Substitutions in an antibody Fv against a DUF4926 protein

The starting design is an antibody Fv modelled against a DUF4926 domain-containing protein from Bacillota, with its heavy-chain loops lying across the target's strands and neighbouring loops. All structures and binding effects here are computed predictions, not measurements.

Target: MKFKEFDTVKILANFTDDGVYEGEIGTILLAYTEPSEAYEIEVNNEDGTQKAQIVALPDQLELLRSSASIQSDVPDI

Starting design: VH: EVQLQQSGAELVRPGASVKLSCTASGFTDTKYFMHWVKQRPEQGLEWIGRIFILRGLTRYAPKFQDKATITADTSSNTAYLQLSSLTSEDTAVYYCTREERGFYNLLAYWGQGTTLTVSS VL: DIQMTQTTSSLSASLGDRVTISCRASQDIGGLLNWYQQKPDGTVKLLIYYTNKLQSGVPSRFSGSGSGTDYSLTISNLEQEDIATYFCQQFRKLPLTFGGGTKVEIK

Backbone model:
Amino acid sequence: MKFKEFDTVKILANFTDDGVYEGEIGTILLAYTEPSEAYEIEVNNEDGTQKAQIVALPDQLELLRSSASIQSDVPDI
Amino acid sequence: EVQLQQSGAELVRPGASVKLSCTASGFTDTKYFMHWVKQRPEQGLEWIGRIFILRGLTRYAPKFQDKATITADTSSNTAYLQLSSLTSEDTAVYYCTREERGFYNLLAYWGQGTTLTVSS
Amino acid sequence: DIQMTQTTSSLSASLGDRVTISCRASQDIGGLLNWYQQKPDGTVKLLIYYTNKLQSGVPSRFSGSGSGTDYSLTISNLEQEDIATYFCQQFRKLPLTFGGGTKVEIK
């Protein structure tokens, strides 16, 4: 798996039906292995409210911050 | 083994609201989606929506957007389905169902169903 | 929304028969289809996922096939315990949608 649950990622493609566009930042909620590698992503508005949930492929995401490197209670948003 | 236990049958009047519950046991993880499904005898199965238990994040079928509210209590691993402004069309059996971990939208575990009767 | 159609709402067959249940999607779902069994007491369980993969604990007389928009569930040797209603369900996209169900009865 290229990413882990609660990694912070940059979105590299447009998800127009969900109003999410390239450059937006999201948090991985779930990592799927079946039927193939994919990720459930929560995208929030700037004020922290929920904007969208999208399903993205590994090549549509760039790692910004690994959940494994976080040793504090800082939110993974 | 994961088990989903739903609340008991409900008999309610038109215009009222009701809140049904579904508790997952035999598993303590809260990082999953719980789904709700409606079944009327002549209408088959209809997906209402889902909630990510840990974060309370929801999605609804458009048909249920103004009828249903799905919530969760993470500490008790319980999802709730609230139905408002009840009519005879809401008379149905309601199921909760949980995804298999790591499987996209695979509804592997089902509750026993809760019968809701809306009657004058 | 993707509509799922099971044109046969009810069928009767004899014990030992091969039974085939059809399901059609309103658009290509790429094999992202599950089959569920609902017993007369209301108990629902997953039978087959991803078109043709048998869920753990499900007898091997059940099989699934199909691609694109056309899918089927086959019971190779009908048994008394197979009296149930069978639903297909697409998971290509939300909202998740189910076929209307096919009730299987013994003649």
């Amino acid at each position: 798996m290229k990413f882990k649950e609660f990694d912070t990622v940059k979105i590299l493609a447009n998800f127009t039906d969900d109003g999410v566009y390239e450059g937006e930042i999201g948090t991985i909620l779930l990592a799927y292995t079946e039927p193939s590698e994919a990720y459930e992503i929560e995208v929030n508005n700037e004020d922290g409210t929920q904007k969208a949930q999208i399903v993205a492929l590994p090549d549509q995401l760039e790692l910004l911050r690994s959940s494994a490197s976080i040793q504090s209670d800082v939110p993974d948003i | 083994e994961v088990q989903l236990q739903q609340s008991g049958a409900e008999l309610v009047r038109p215009g009222a609201s009701v809140k049904l519950s579904c508790t997952a046991s035999g598993f303590t993880d809260t990082k999953y989606f719980m789904h709700w499904v409606k079944q009327r005898p002549e209408q088959g199965l209809e997906w209402i929506g889902r909630i990510f238990i840990l974060r309370g994040l929801t999605r609804y079928a458009p048909k249920f957007q103004d009828k249903a509210t799905i919530t969760a209590d993470t500490s008790s691993n319980t999802a709730y389905l609230q139905l408002s402004s009840l009519t005879s069309e809401d008379t149905a059996v309601y199921y909760c169902t949980r995804e298999e971990r790591g499987f996209y939208n695979l509804l592997a575990y089902w509750g026993q169903g809760t019968t809701l009767t809306v009657s004058s | 929304d993707i509509q799922m159609t099971q044109t046969t709402s009810s069928l009767s067959a004899s014990l030992g028969d091969r039974v085939t249940i059809s399901c059609r999607a309103s658009q290509d779902i790429g094999g992202l289809l599950n089959w569920y069994q609902q017993k007369p007491d209301g108990t629902v369980k997953l039978l087959i996922y991803y078109t043709n993969k048998l869920q753990s604990g499900v007898p091997s007389r059940f099989s699934g096939s199909g691609s694109g928009t056309d899918y089927s569930l086959t019971i190779s040797n009908l048994e008394q315990e197979d009296i149930a209603t069978y639903f297909c369900q697409q998971f290509r996209k939300l909202p998740l949608t189910f076929g209307g169900g096919t009730k299987v009865e013994i003649k």

Binder residues carry H: (heavy) or L: (light) and are numbered sequentially along each chain; target residues have no prefix.

H:Lys31 and H:Arg101 form salt bridges with Glu5, H:Arg50 with Glu40, and H:Arg55 with Glu42. Hydrophobic side chains from CDR-H1 and CDR-H2 cover Phe6, Leu29 and Leu30. The CDR-H3 backbone hydrogen-bonds to the loop at Thr33 and Glu34, while the light chain meets Glu34 and Pro35.

1. What does H:R55V/H:E99D/H:G102Q/H:F103Y do? H:Arg55 pairs with Glu42, H:Glu99 grazes Leu30 and Tyr32, H:Gly102 bonds to the Thr33 and Glu34 backbone, and H:Phe103 rests against Glu34. Predicted affinity decreases sharply. The variant cannot be placed reliably on the target, so its contacts offer no explanation.

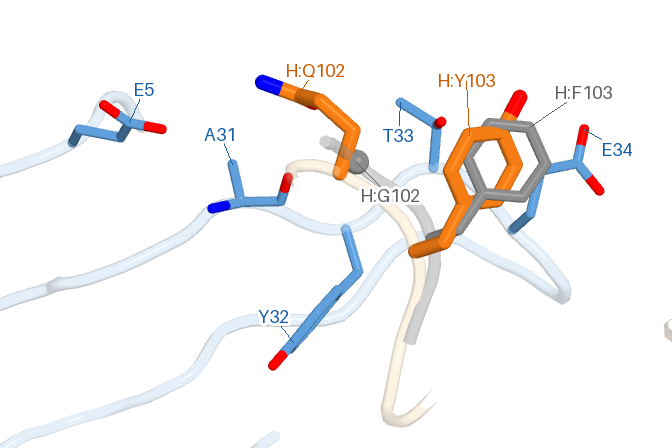
H:G102Q/H:F103Y with Glu5 and Ala31 to Glu34, showing old side chains in gray, new ones in orange and target residues in blue. Only one of the repeated predictions is pictured each time, with dashes for its possible hydrogen bonds; the text follows the consensus of the predictions, so the two can differ.

2. How does H:F52H/H:R55K/H:R59F/L:L32Y fare? H:Phe52 covers Leu29 and Leu30, H:Arg55 pairs with Glu42, H:Arg59 brushes Asp18 and Gln53, and L:Leu32 meets Pro35. Predicted affinity is about unchanged, and the starting design stays. H:His52 and H:Phe59 make only faint contact, H:Lys55 trades the salt bridge for packing against Phe6 and Leu29, and L:Tyr32 retains Pro35. L:Tyr49 also engages Glu34, so gains may offset losses.

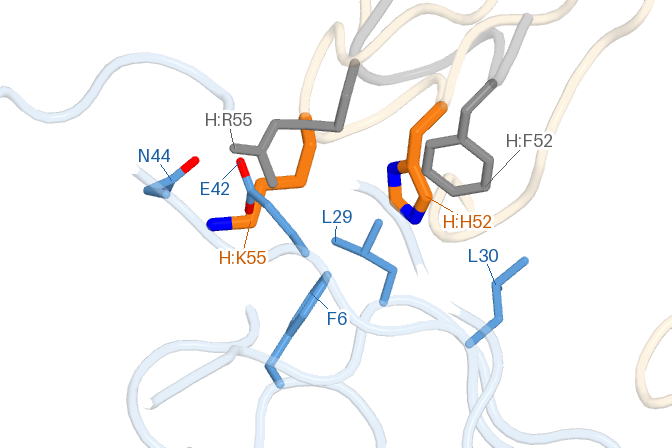
H:R55K/H:F52H with Phe6, Leu29, Leu30 and Glu42.

3. What follows from H:R50Y, at a CDR-H2 arginine that pairs with Glu40 and hydrogen-bonds to Gln53? There is a large decrease in predicted affinity. H:Tyr50 finds no lasting partner, and its neighbours lose packing against Leu30 and Phe6 while gaining some at Gln53 and Glu42. A neutral ring probably cannot replace the positive charge facing Glu40.

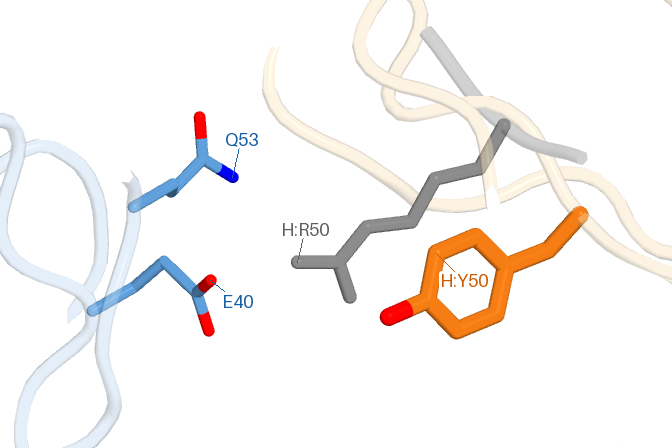
H:R50Y with Glu40 and Gln53.

4. In CDR-H1, H:Phe33 lies against Leu30 and Glu40; what happens with H:F33N? Predicted affinity decreases greatly. H:Asn33 only skims the surface, and H:Arg50 and H:Thr58 lose their bonds to Gln53, although L:Phe91 gains Pro35. The small polar amide likely leaves unfilled the space that the ring occupies over these strands.

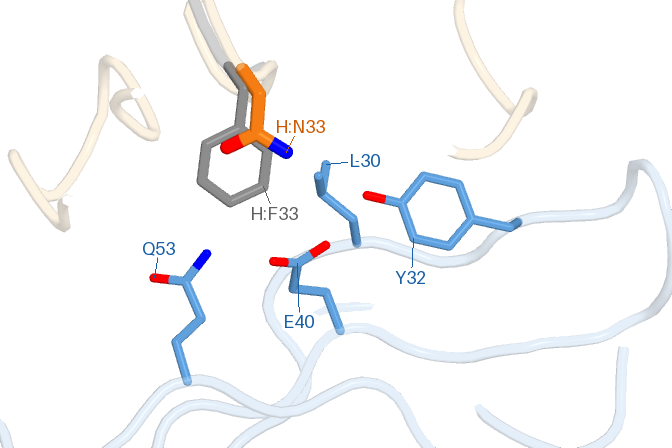
H:F33N with Leu30, Tyr32, Glu40 and Gln53.

5. What is the effect of H:F52W/H:T58Q, where H:Phe52 covers Leu29 and Leu30 and the H:Thr58 backbone bonds to Gln53? Predicted affinity decreases. H:Gln58 keeps the backbone bond, while H:Trp52 contacts Phe6 and Leu29. Lost coverage of Leu30 may be the cost, though neither substitution is tested alone.

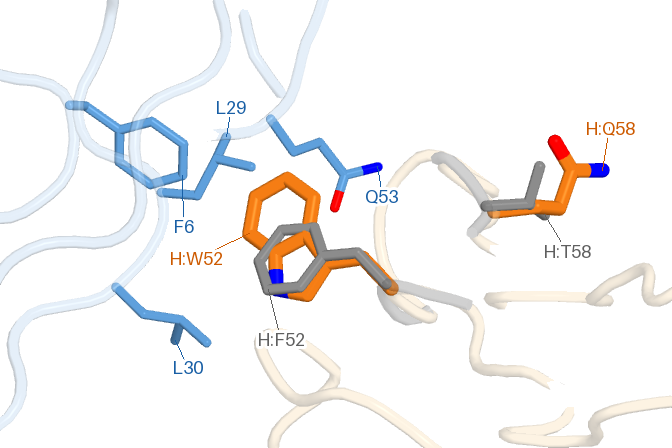
H:F52W/H:T58Q with Phe6, Leu29, Leu30 and Gln53.

6. How does H:K31R/H:Y104L compare? H:Lys31 pairs with Glu5 and touches Phe6; H:Tyr104 contacts Tyr32 and Val55 and bonds to the Glu34 backbone. Predicted affinity increases, making this the best design so far. H:Arg31 keeps the same partners, and H:Leu104 retains Tyr32 and the backbone bond while exchanging Val55 for Pro35. Arginine may engage Glu5 better, or leucine may fit more easily beside the loop; the two cannot be separated.

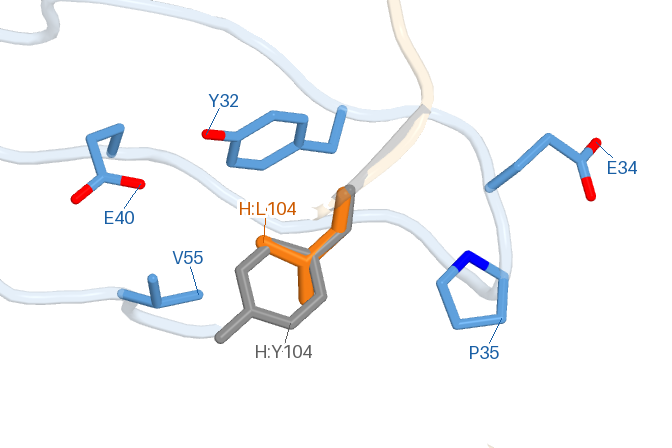
H:Y104L with Tyr32, Glu34, Pro35 and Val55.

7. What comes of H:D29F/H:F103H, given that H:Asp29 has no regular target partner and H:Phe103 leans on Glu34? The pair decreases predicted affinity. H:Phe29 remains unengaged and H:His103 still meets Glu34, so the contacts leave the result unexplained.

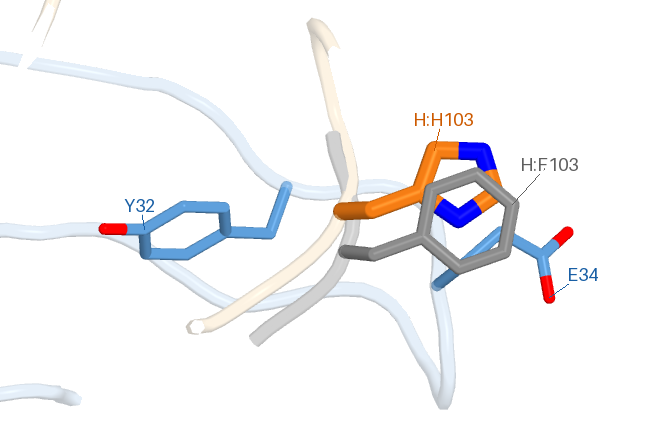
H:F103H with Tyr32 and Glu34.

8. What does H:E100K/H:G102T/H:F103H/H:Y109W do in CDR-H3? H:Glu100 and H:Tyr109 lack stable contacts, H:Gly102 bonds to Thr33 and Glu34, and H:Phe103 touches Glu34. Predicted affinity increases, and all four substitutions are carried forward. H:Thr102 and H:His103 preserve the old contacts, H:Lys100 brushes Asp76 and Ile77, and H:Trp109 grazes Asp76. H:Arg101 gains Leu30, and L:Tyr49 gains Glu34. Reversing a negative charge near the target's acidic tail plausibly helps, but no substitution is isolated.

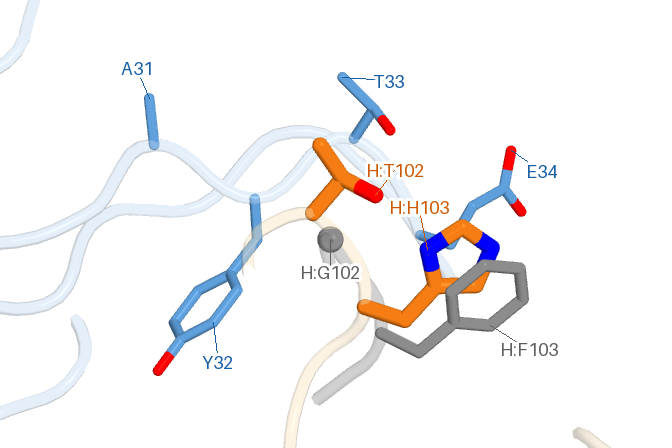
H:G102T/H:F103H with Ala31, Tyr32, Thr33 and Glu34.

9. Where does H:D29H/H:F52Y/H:T58N/H:R101E lead? H:Asp29 is unengaged, H:Phe52 covers Leu29 and Leu30, H:Thr58 bonds to Gln53, and H:Arg101 pairs with Glu5 and touches Leu30. Predicted affinity decreases steeply. The binder shifts, and H:His29 and H:Glu101 hold no contact. H:Tyr52 adds a hydrogen bond to the Leu29 backbone, and the H:Asn58 backbone adds one to Gln50. Replacing a positive partner of Glu5 with a like charge probably outweighs these gains.

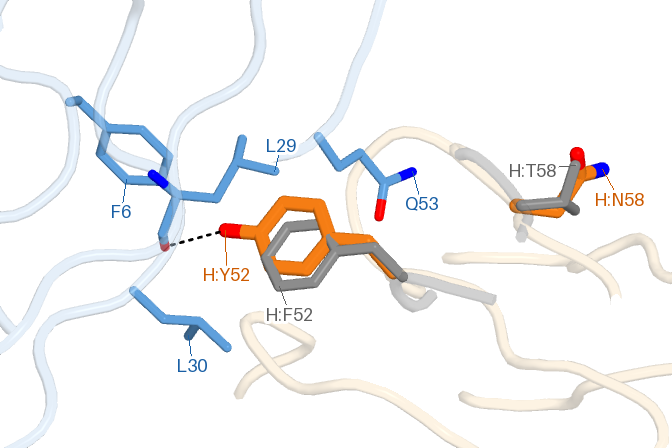
H:F52Y/H:T58N with Phe6, Leu29, Leu30 and Gln53.

10. What about H:L104I/L:L94Y? H:Leu104 touches Tyr32 and bonds to the Glu34 backbone, while L:Leu94 has no consistent partner. Predicted affinity decreases. H:Ile104 keeps those contacts and adds Pro35, and L:Tyr94 stays unengaged. L:Tyr50 replaces L:Tyr49 at Glu34, and a salt bridge between H:Arg59 and Asp18 disappears. Isoleucine's branching near the backbone might suit this loop less well, but the cause is unclear.

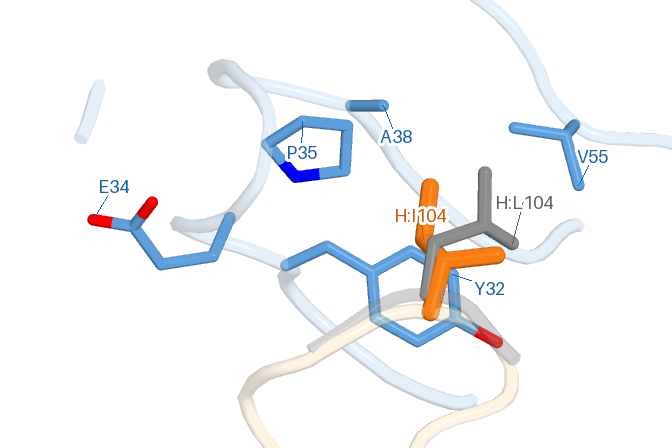
H:L104I with Tyr32, Glu34, Pro35 and Val55.

11. How does the design respond to H:R55G/H:T58K/H:R98G/L:F91H? H:Arg55 pairs with Glu42, H:Thr58 bonds to Gln53, H:Arg98 grazes Ile77, and L:Phe91 grazes Pro35. A large decrease in predicted affinity follows. The H:Lys58 backbone bonds to Gln50 and Gln53, but the other three positions disengage, as do H:Arg59 from Asp18 and L:Tyr49 from Glu34. The glycines may both remove useful positive charge and loosen their loops.

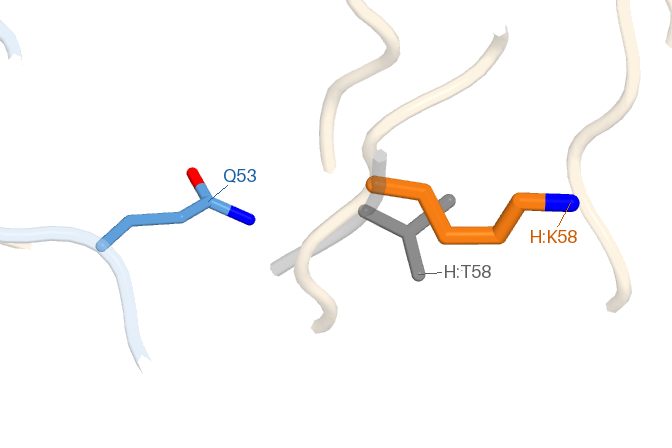
H:T58K with Gln53.

12. What results from H:R101Y/H:N105S, where H:Arg101 pairs with Glu5 and touches Leu30, and H:Asn105 has no lasting contact? Predicted affinity decreases sharply. H:Tyr101 lies against Glu5 and hydrogen-bonds to it, H:Ser105 remains unengaged, and H:Thr58 loses its bond to Gln53. Together with variant 9, this suggests that the position needs its positive charge.

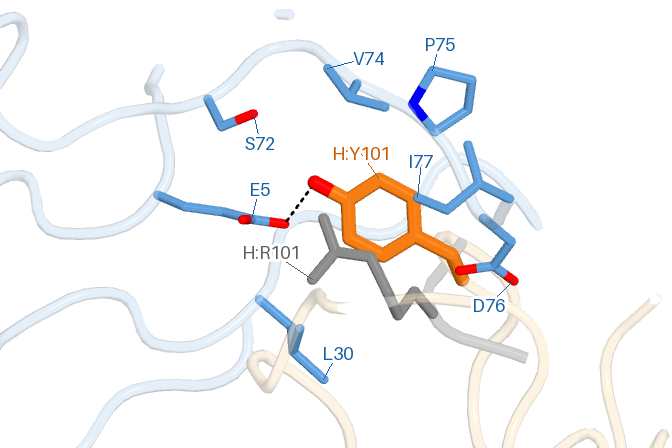
H:R101Y with Glu5, Leu30 and Asp76.

13. How does H:L54M/H:L104M turn out? H:Leu54 sits against Phe6; H:Leu104 touches Tyr32 and bonds to Glu34. Predicted affinity holds roughly level, and the variant is not kept. Both methionines preserve these contacts, and H:Met104 also reaches Pro35 and Val55, while H:Arg59 loses Asp18 and L:Tyr49 loses Glu34. A flexible hydrophobic chain seems an adequate stand-in for leucine.

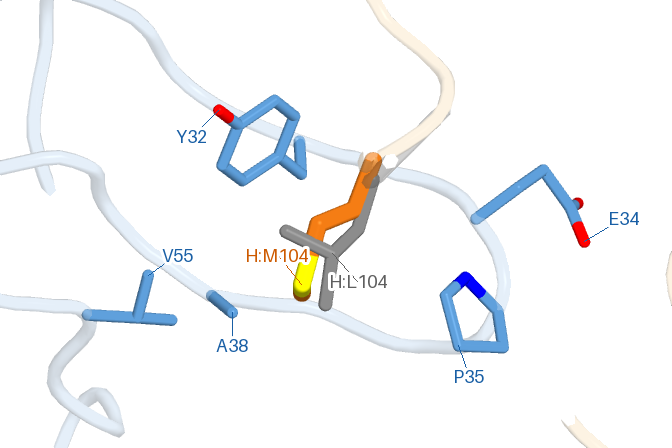
H:L104M with Tyr32, Glu34, Pro35 and Val55.

14. At the base of CDR-H3, H:Arg98 brushes Ile77; what does H:R98H do? Predicted affinity scarcely moves, so arginine stays. H:His98 makes no sustained contact, and the links from H:Arg59 to Asp18 and L:Tyr49 to Glu34 vanish, suggesting that they contribute little.

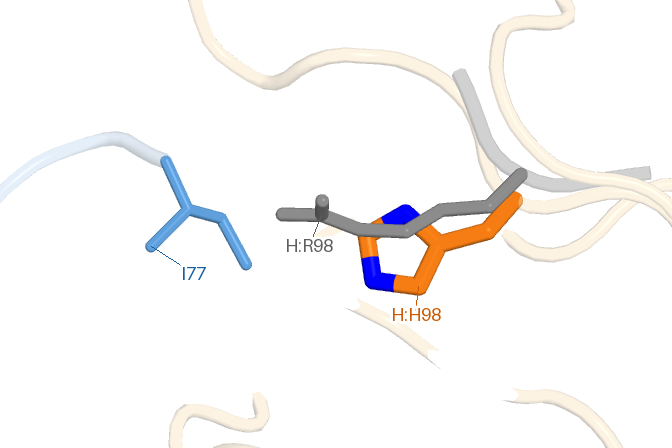
H:R98H with Ile77.

15. What is the effect of H:E99Q, at a CDR-H3 glutamate that grazes Tyr32? Predicted affinity increases, and the substitution joins the best design so far. H:Gln99 hydrogen-bonds to Tyr32. The similarly sized amide probably helps both by making this bond and by removing a negative charge from beside an acidic surface.

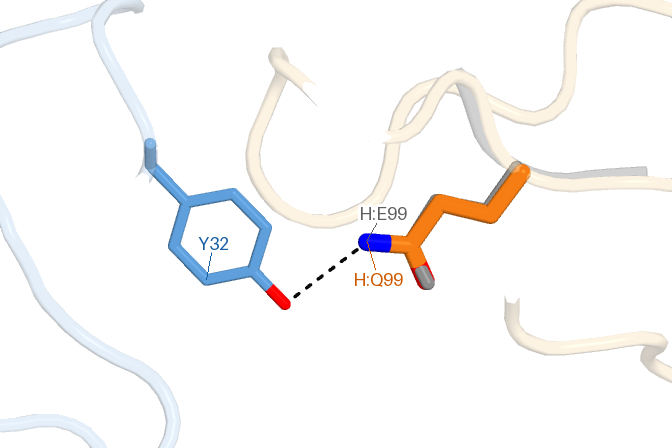
H:E99Q with Tyr32.

16. With H:Arg98 now forming a salt bridge to Asp76, how does H:R98H fare? Predicted affinity is again about the same, and arginine is retained. H:His98 disengages, L:Tyr49 loses Glu34, and H:Leu104 gains Val55. A salt bridge to the possibly mobile tail may be worth little.

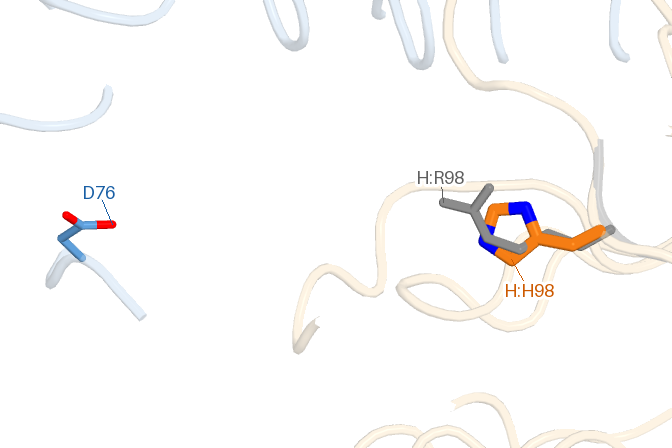
H:R98H with Asp76.

17. What happens with H:Q99R/H:W109Y, where H:Gln99 bonds to Tyr32 and H:Trp109 rests on Ile77? Predicted affinity decreases greatly. Yet H:Arg99 bonds to and lies against Tyr32 and pairs with Glu40, while H:Tyr109 retains Ile77. At Glu34, L:Lys53 takes over from L:Tyr49. These contacts do not explain the loss, though a second arginine at Glu40 might crowd H:Arg50.

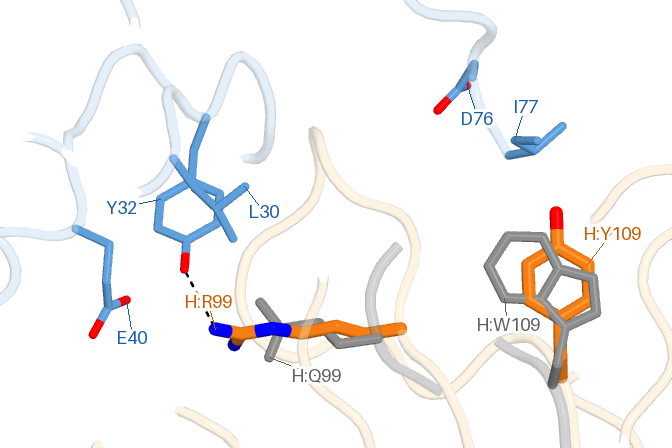
H:Q99R/H:W109Y with Tyr32, Glu40, Asp76 and Ile77.

The best design overall is variant 15, carrying H:K31R/H:E99Q/H:E100K/H:G102T/H:F103H/H:Y104L/H:Y109W. Its predicted affinity is far above that of the starting design, and its interface is modelled with confidence.

Final design: VH: EVQLQQSGAELVRPGASVKLSCTASGFTDTRYFMHWVKQRPEQGLEWIGRIFILRGLTRYAPKFQDKATITADTSSNTAYLQLSSLTSEDTAVYYCTRQKRTHLNLLAWWGQGTTLTVSS VL: DIQMTQTTSSLSASLGDRVTISCRASQDIGGLLNWYQQKPDGTVKLLIYYTNKLQSGVPSRFSGSGSGTDYSLTISNLEQEDIATYFCQQFRKLPLTFGGGTKVEIK

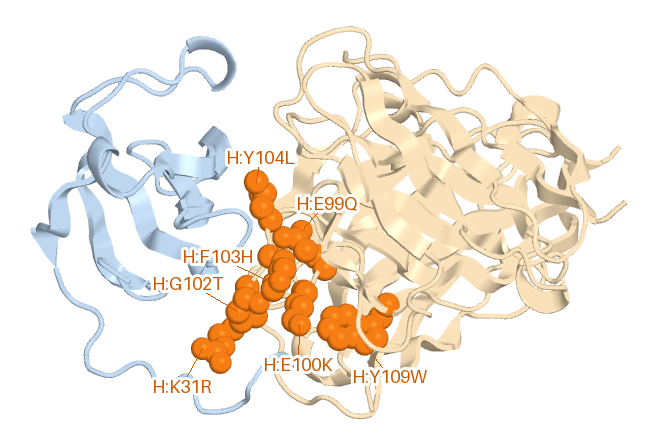
The final complex, with the target in pale blue, the binder in pale orange and side chains that differ from the start as orange spheres.

The predictions favor a binder that meets this acidic target with positive charges around a hydrophobic centre. Single substitutions support H:Arg50 at Glu40, the ring of H:Phe33 over Leu30, and neutral H:Gln99 at Tyr32. Combined substitutions point less firmly to H:Arg101 and H:Arg31 at Glu5, a long basic side chain at H:55, and leucine or methionine at H:54 and H:104. The favored design also keeps H:Phe52 over Leu29 and Leu30 and the CDR-H3 backbone paired with Thr33 and Glu34.

The predictions disfavor tyrosine at H:50 and a small polar residue at H:33. Removing the charge at H:55 or H:101, tryptophan at H:52 and arginine at H:99 also appear best avoided, though each is seen only alongside other changes. Extra contacts alone do not ensure higher predicted affinity, and the salt bridges to Asp18 and Asp76 seem dispensable.